The target is a HigA family addiction module antidote protein from Acidobacteriota.

Target sequence: MLFNPSHPGEVLKDYLGDMTVKEAARRLGVTRSNLSRILNGRAGISAAMSMRLAKAMPYTSPEFWLKMQLNYDLSKAQKSRQPKIKPFPARPHKELASASI

Starting antibody Fv, with heavy (HC) and light (LC) chains each numbered sequentially: VH: QVQLLESGGKLVKPGGSLRLSCAASGFTFSDYKMIWIRQAPGKGLEWISYIDPDGDRKIYADSLMGRFTISRDNAKNSLYLQMNSLRTEDTAVYYCARQSLSLILGYQLALRIDHWGQGTLVTVSS VL: DIVMTQSPLSLPVTPGEPASISCRSSQSLLLGGVFFGPEWYLQKPGQSPQLLIYLTSNRYSGVPDRFSGSGSGTDFTLKISRVEAEDAGVYYCMQSMLHPYTFGGGTKVEIK

Here is the predicted structure of the unmutated complex.
């Protein structure tokens, strides 16, 4: 994964081409405000939106959109200050897996 | 022990029709996207059609426009390909395949065609 | 459609020697900071294809570590560090970014 990925809304904007935000929102069954926030990087592509986008643009898939969103969200989270969290106490997963297998 | 078994391939004349079946076992069929892939004799692989788990979304390669129809019956764990207006160029081994999506290294979604049937031969000839 | 171009078409290899197979996509498989493939499949003589590598470099379960995948953008490579007799067959790359998914033309690996 690239360290500083573009927001997936930029890819969506490119794929919309000359279609207006108003017309795209109408065809997708969402508000213009909701779509505009995605296109401007102020909101993410949800699972529900990915399903709508894949239906509207069948050469894409829900996974196509969600992969880009996941990468963006994780990249941004990794750049933020992280709380200090200790690992949970060790479980005998190795012993149980060995005994089970 | 995922198993996919195609059937129905035979010799047909140009312009004819044929329905292929694929019987699935060893997994929850209704959870998976399913694919048809074909291979003409001595040639490479061609992805031809895909169907979502619930059958709602179907995608076809452009070369098949209107002639083939993918379907599934989740109660029977079966995938189908209805082929109409057959041409000699449709001569191929037809594979049924399962598409899976897995998460690797904690966050990467990876698409895989991880199980293929043995194939069924369709021959279109006068 | 994204065109996948493989080279060479045929690759005779002496057992124990390395092999390298090239695959080029007509457009980048890196989009939005994400890799979308390719996948690599092997079709041994008389068999259906089997998955070797997915998402450019990840070996599928049971695939020996002599197989490795690499590349980015439009240029991808499958390497076999030491070819064995059982590796004979036709190798295909596939892009899984946009429908229709498309395969390369194949590379036939023959053991000399």

Every structure and binding effect described here is computed, not measured.

What happens if we change LC Gly33 to Leu and LC Leu98 to Trp, when the glycine's backbone hydrogen-bonds to target Leu2 and Asn71, and the leucine rests against target Tyr59, Thr60 and Phe64? Predicted affinity falls, so the starting antibody remains the working design. The mutant cannot be placed reliably on the target. Either larger side chain might crowd its site.

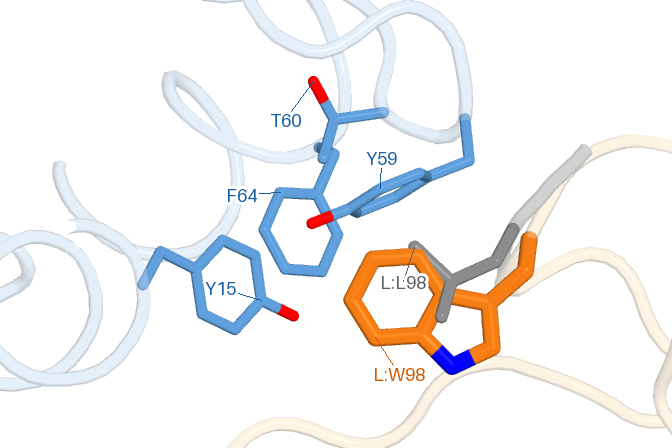
LC Leu98 to Trp is shown with the old side chain gray, the new one orange, and target Tyr15, Tyr59, Thr60 and Phe64 blue. In every panel, a dashed line is a polar contact in that particular model; the text goes by what most predictions agree on, which may be fewer bonds.

How about HC Leu105 to Asn, at a position without stable target contact, together with LC Leu31 to Pro, where the leucine lies against target Val11, Phe64 and Met68? The pair comes out ahead in the prediction and is kept. The asparagine makes no lasting contact, and the proline only grazes Phe64 and Met68. LC Gly32 gains a backbone hydrogen bond with target Ser6, while HC Asp56 loses its salt bridge to target Lys55. Proline may reshape the loop favorably, but neither mutation is tested alone.

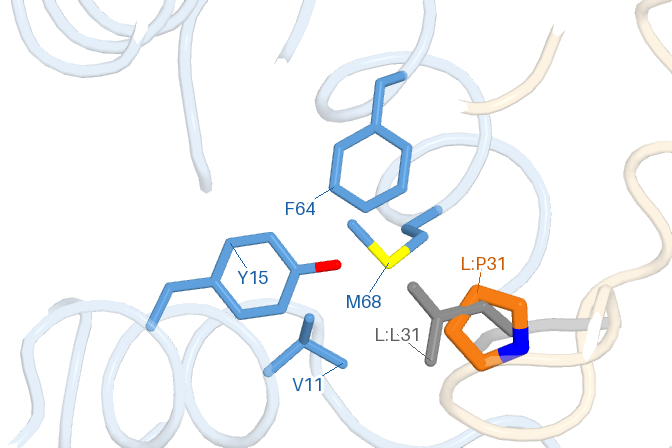
LC Leu31 to Pro is shown with target Val11, Tyr15, Phe64 and Met68.

What follows from changing that Ser6 partner, LC Gly32, to Met, along with HC Asp114 to Leu, which has no regular target partner? The combination is predicted to be harmful and is dropped. No dependable binding geometry emerges. Glycine adopts backbone shapes that other residues resist, and this loop may need one.

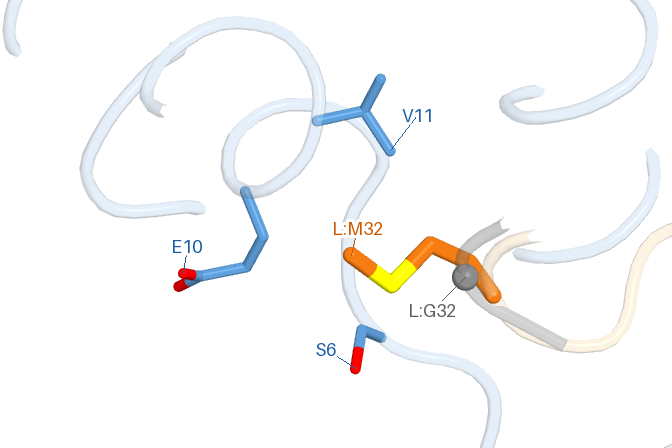
LC Gly32 to Met is shown with target Ser6, Glu10 and Val11.

HC Tyr32 makes no consistent contact with the target, so what do you expect from HC Tyr32 to Pro? Predicted affinity rises, and the proline joins the working design. It has no consistent contact either, but HC Leu111 now settles against target Glu63. The benefit is probably indirect, perhaps through the shape of neighboring loops.

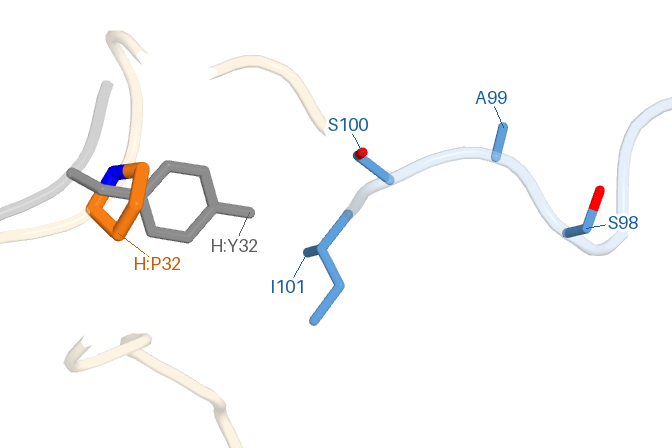
HC Tyr32 to Pro is shown with target Ser98, Ala99, Ser100 and Ile101.

LC Phe35 leans on target Phe3 and hydrogen-bonds through its backbone to target Lys67. What does LC Phe35 to Gln do? It is predicted to be harmless but brings no gain, so phenylalanine stays. The Phe3 contact goes, the backbone bond survives, and LC Pro31 nestles against target Met68. The backbone seems to matter more here than the ring.

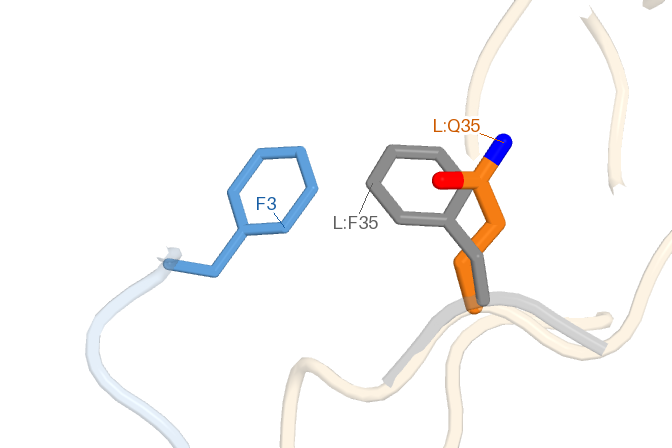
LC Phe35 to Gln is shown with target Phe3.

HC Tyr107 brushes target Leu70, Asn71 and Leu74, while LC His99 hydrogen-bonds to the backbones of target Pro58 and Tyr59 and lies against Tyr59. How do HC Tyr107 to Phe and LC His99 to Phe fare together? They come out behind in the prediction and are discarded. HC Phe107 meets target Leu2 and Leu74, and LC Phe99 keeps the Tyr59 contacts but loses the Pro58 bond. That bond, which a phenyl ring cannot supply, may explain the cost.

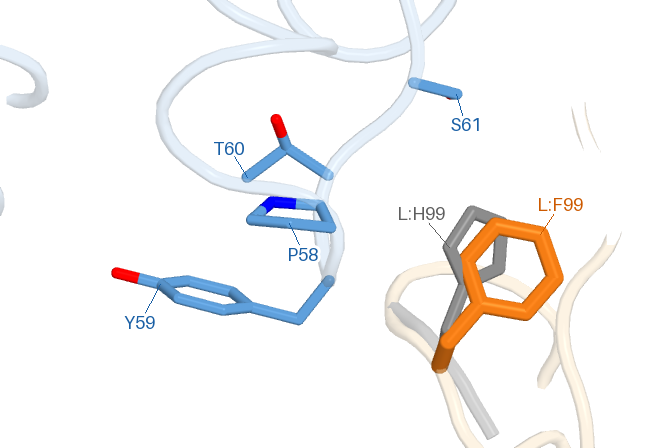
LC His99 to Phe is shown with target Pro58, Tyr59, Thr60 and Ser61.

What about HC Tyr50 to Thr, where the tyrosine just reaches target Ser61? Predicted affinity falls, and tyrosine is retained. Threonine makes no stable contact. So faint a lost contact hardly explains the result, though the ring might support nearby loops.

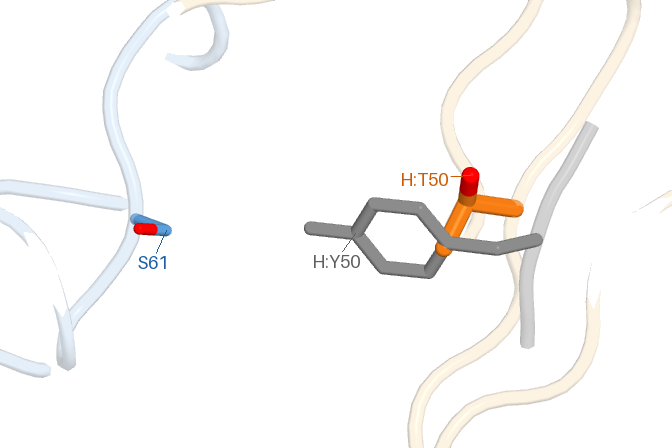
HC Tyr50 to Thr is shown with target Ser61.

HC Gln108 lightly touches target Asn71, and LC Leu30 now has no persistent contact. Where do HC Gln108 to Asp and LC Leu30 to Phe take us? This round is predicted to be helpful, and both mutations are carried forward. The aspartate forms a salt bridge with target Lys67 and a hydrogen bond to Asn71, while the phenylalanine finds no partner. A negative charge beside the lysine is the likeliest reason, although the two mutations arrive together.

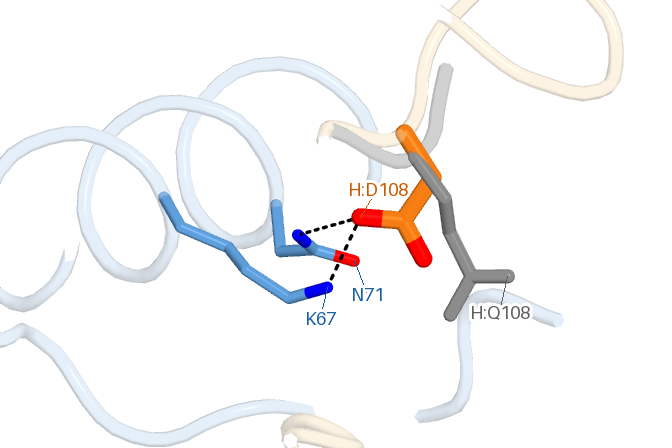
HC Gln108 to Asp is shown with target Lys67 and Asn71.

What if HC Arg112 to Tyr, at a position with no firm contact, accompanies LC Phe35 to Gln, where only the backbone bond to target Lys67 now remains? Predicted affinity is about level, and the working design stands. The tyrosine stays unengaged and the backbone bond persists, though HC Leu109 loses its contact with target Leu70. Neither replaced side chain appears essential.

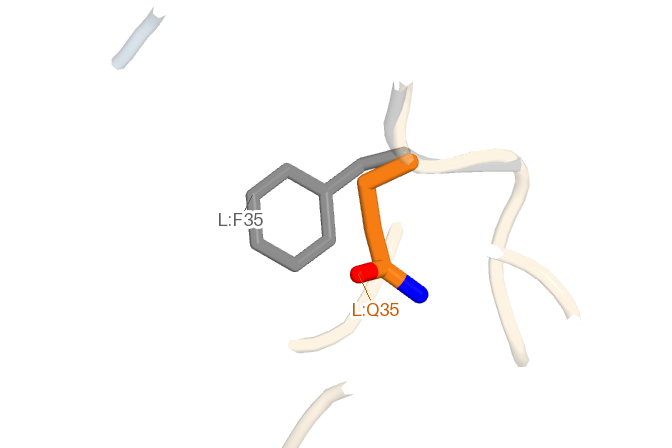
LC Phe35 to Gln is shown with no target residue near enough to draw.

HC Asp108 bonds to target Lys67 and Asn71, and HC Leu111 sits against target Glu63. What comes of HC Asp108 to Leu with HC Leu111 to Asn? The pair comes out behind in the prediction and is set aside. Leucine loses the aspartate's bonds, and asparagine only skims Glu63. Either loss could be responsible.

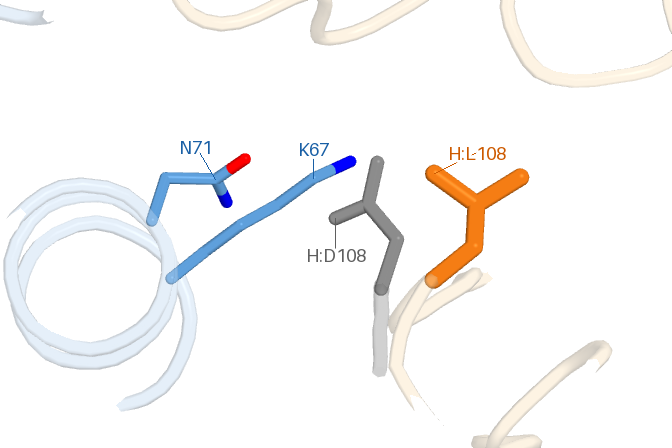
HC Asp108 to Leu is shown with target Lys67 and Asn71.

HC Lys33 forms a salt bridge with target Glu63, and LC Leu55 grazes target Lys67. How would you judge HC Lys33 to Thr plus LC Leu55 to Ile? The prediction hardly moves, and neither is adopted. The salt bridge disappears, while isoleucine still grazes Lys67. Perhaps this bridge only just repays the cost of taking its charges out of water.

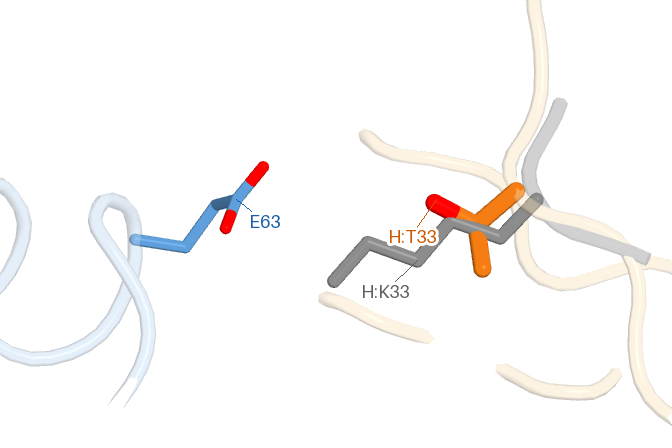
HC Lys33 to Thr is shown with target Glu63.

Suppose HC Asp108 to Leu, at the partner of target Lys67 and Asn71, comes with LC Met97 to Leu, where methionine presses on target Phe64. What then? Predicted affinity falls sharply, and both are rejected. The complex is too uncertain to read contacts from. Branched leucine may fit Phe64 less well than flexible methionine, compounding the lost charge.

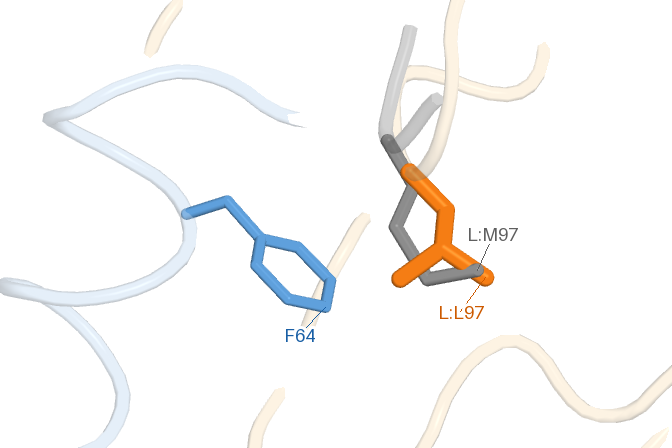
LC Met97 to Leu is shown with target Phe64.

And if HC Asp108 to Leu is paired with LC His99 to Tyr, changing the residue that bonds to target Pro58 and Tyr59? This round is predicted to be harmful and is not kept. The leucine merely brushes target Met1, which HC Tyr107 now also contacts. LC Tyr99 holds on to Tyr59 and adds packing against target Thr60, but loses the Pro58 bond. The added packing apparently cannot replace the missing polar bonds.

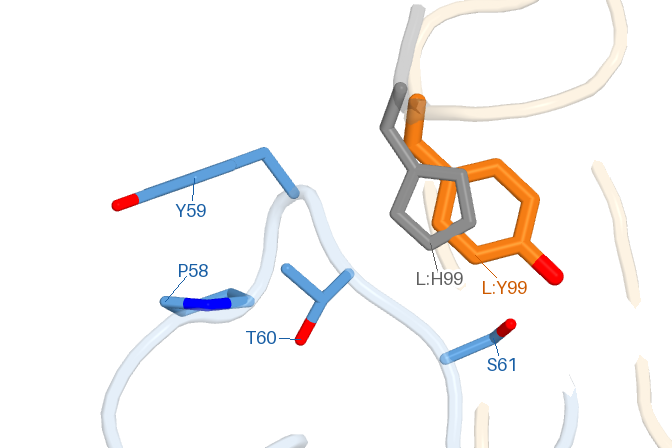
LC His99 to Tyr is shown with target Pro58, Tyr59, Thr60 and Ser61.

What does HC Pro32 to Tyr do, restoring the original residue where proline has no stable contact? It comes out behind in the prediction, so proline stays. Tyrosine gains no contact, which again suggests an indirect effect through loop shape.

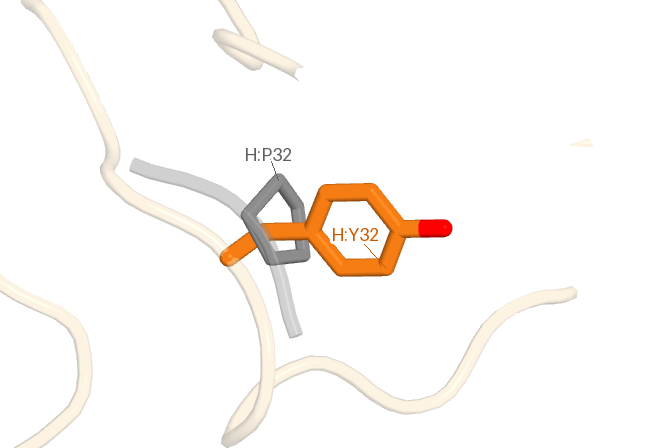
HC Pro32 to Tyr is shown with no target residue near enough to draw.

LC Met97 and LC Leu98 both lie against target Phe64, and the leucine also meets target Tyr59 and Thr60. How do LC Met97 to Ala and LC Leu98 to Asn fare? They come out far behind in the prediction and are dropped. No trustworthy arrangement of the complex is found. Shrinking one side chain and making the other polar probably strips away the hydrophobic cover of Phe64.

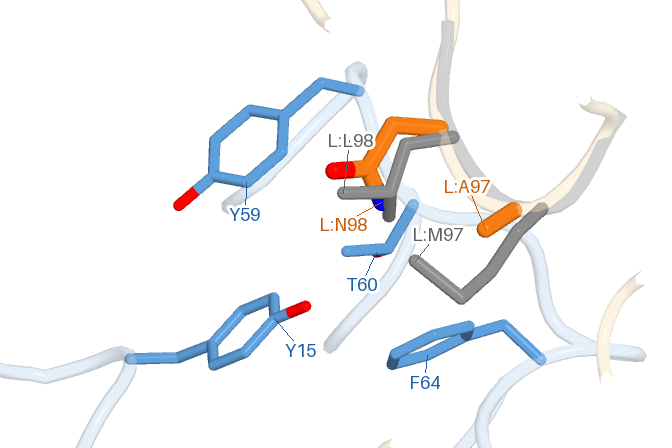
LC Leu98 to Asn and LC Met97 to Ala are shown with target Tyr15, Tyr59, Thr60 and Phe64.

The best design overall carries HC Tyr32 to Pro, HC Leu105 to Asn, HC Gln108 to Asp, LC Leu30 to Phe and LC Leu31 to Pro. It comes out far ahead of the start in the prediction, with moderate confidence in its modelled interface.

Final sequence: VH: QVQLLESGGKLVKPGGSLRLSCAASGFTFSDPKMIWIRQAPGKGLEWISYIDPDGDRKIYADSLMGRFTISRDNAKNSLYLQMNSLRTEDTAVYYCARQSLSLINGYDLALRIDHWGQGTLVTVSS VL: DIVMTQSPLSLPVTPGEPASISCRSSQSLFPGGVFFGPEWYLQKPGQSPQLLIYLTSNRYSGVPDRFSGSGSGTDFTLKISRVEAEDAGVYYCMQSMLHPYTFGGGTKVEIK

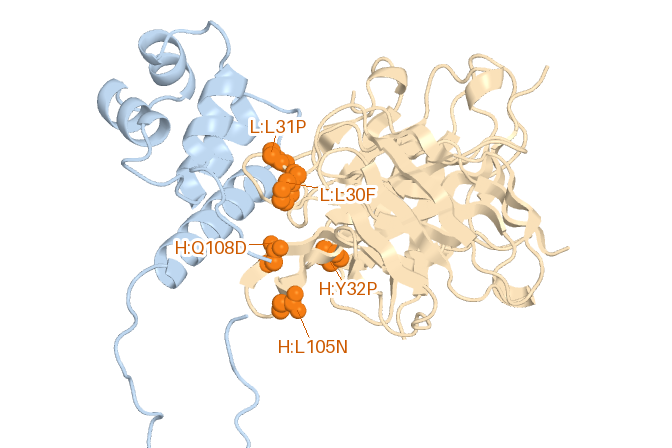
The final complex is shown with the target pale blue, the binder pale orange, and side chains that differ from the start as orange spheres.

So what does this target want? The predictions favor hydrophobic side chains over target Tyr59, Phe64 and Met68, supplied by LC Val34, Phe36, Met97 and Leu98. They also favor aspartate at HC 108, facing target Lys67 and Asn71, and histidine at LC 99, bonding to the target backbone at Pro58. HC Arg57 bonds to the same stretch of backbone, though it is never varied. Proline at HC 32 appears to help indirectly, while the side chains of HC Lys33 and LC Phe35 seem replaceable.

The predictions argue against shrinking HC Tyr50 to Thr. On the evidence of paired mutations only, they also discourage adding bulk at LC Gly32 or Gly33, giving up the polar bonds of HC Asp108 or LC His99, and disturbing the packing around target Phe64.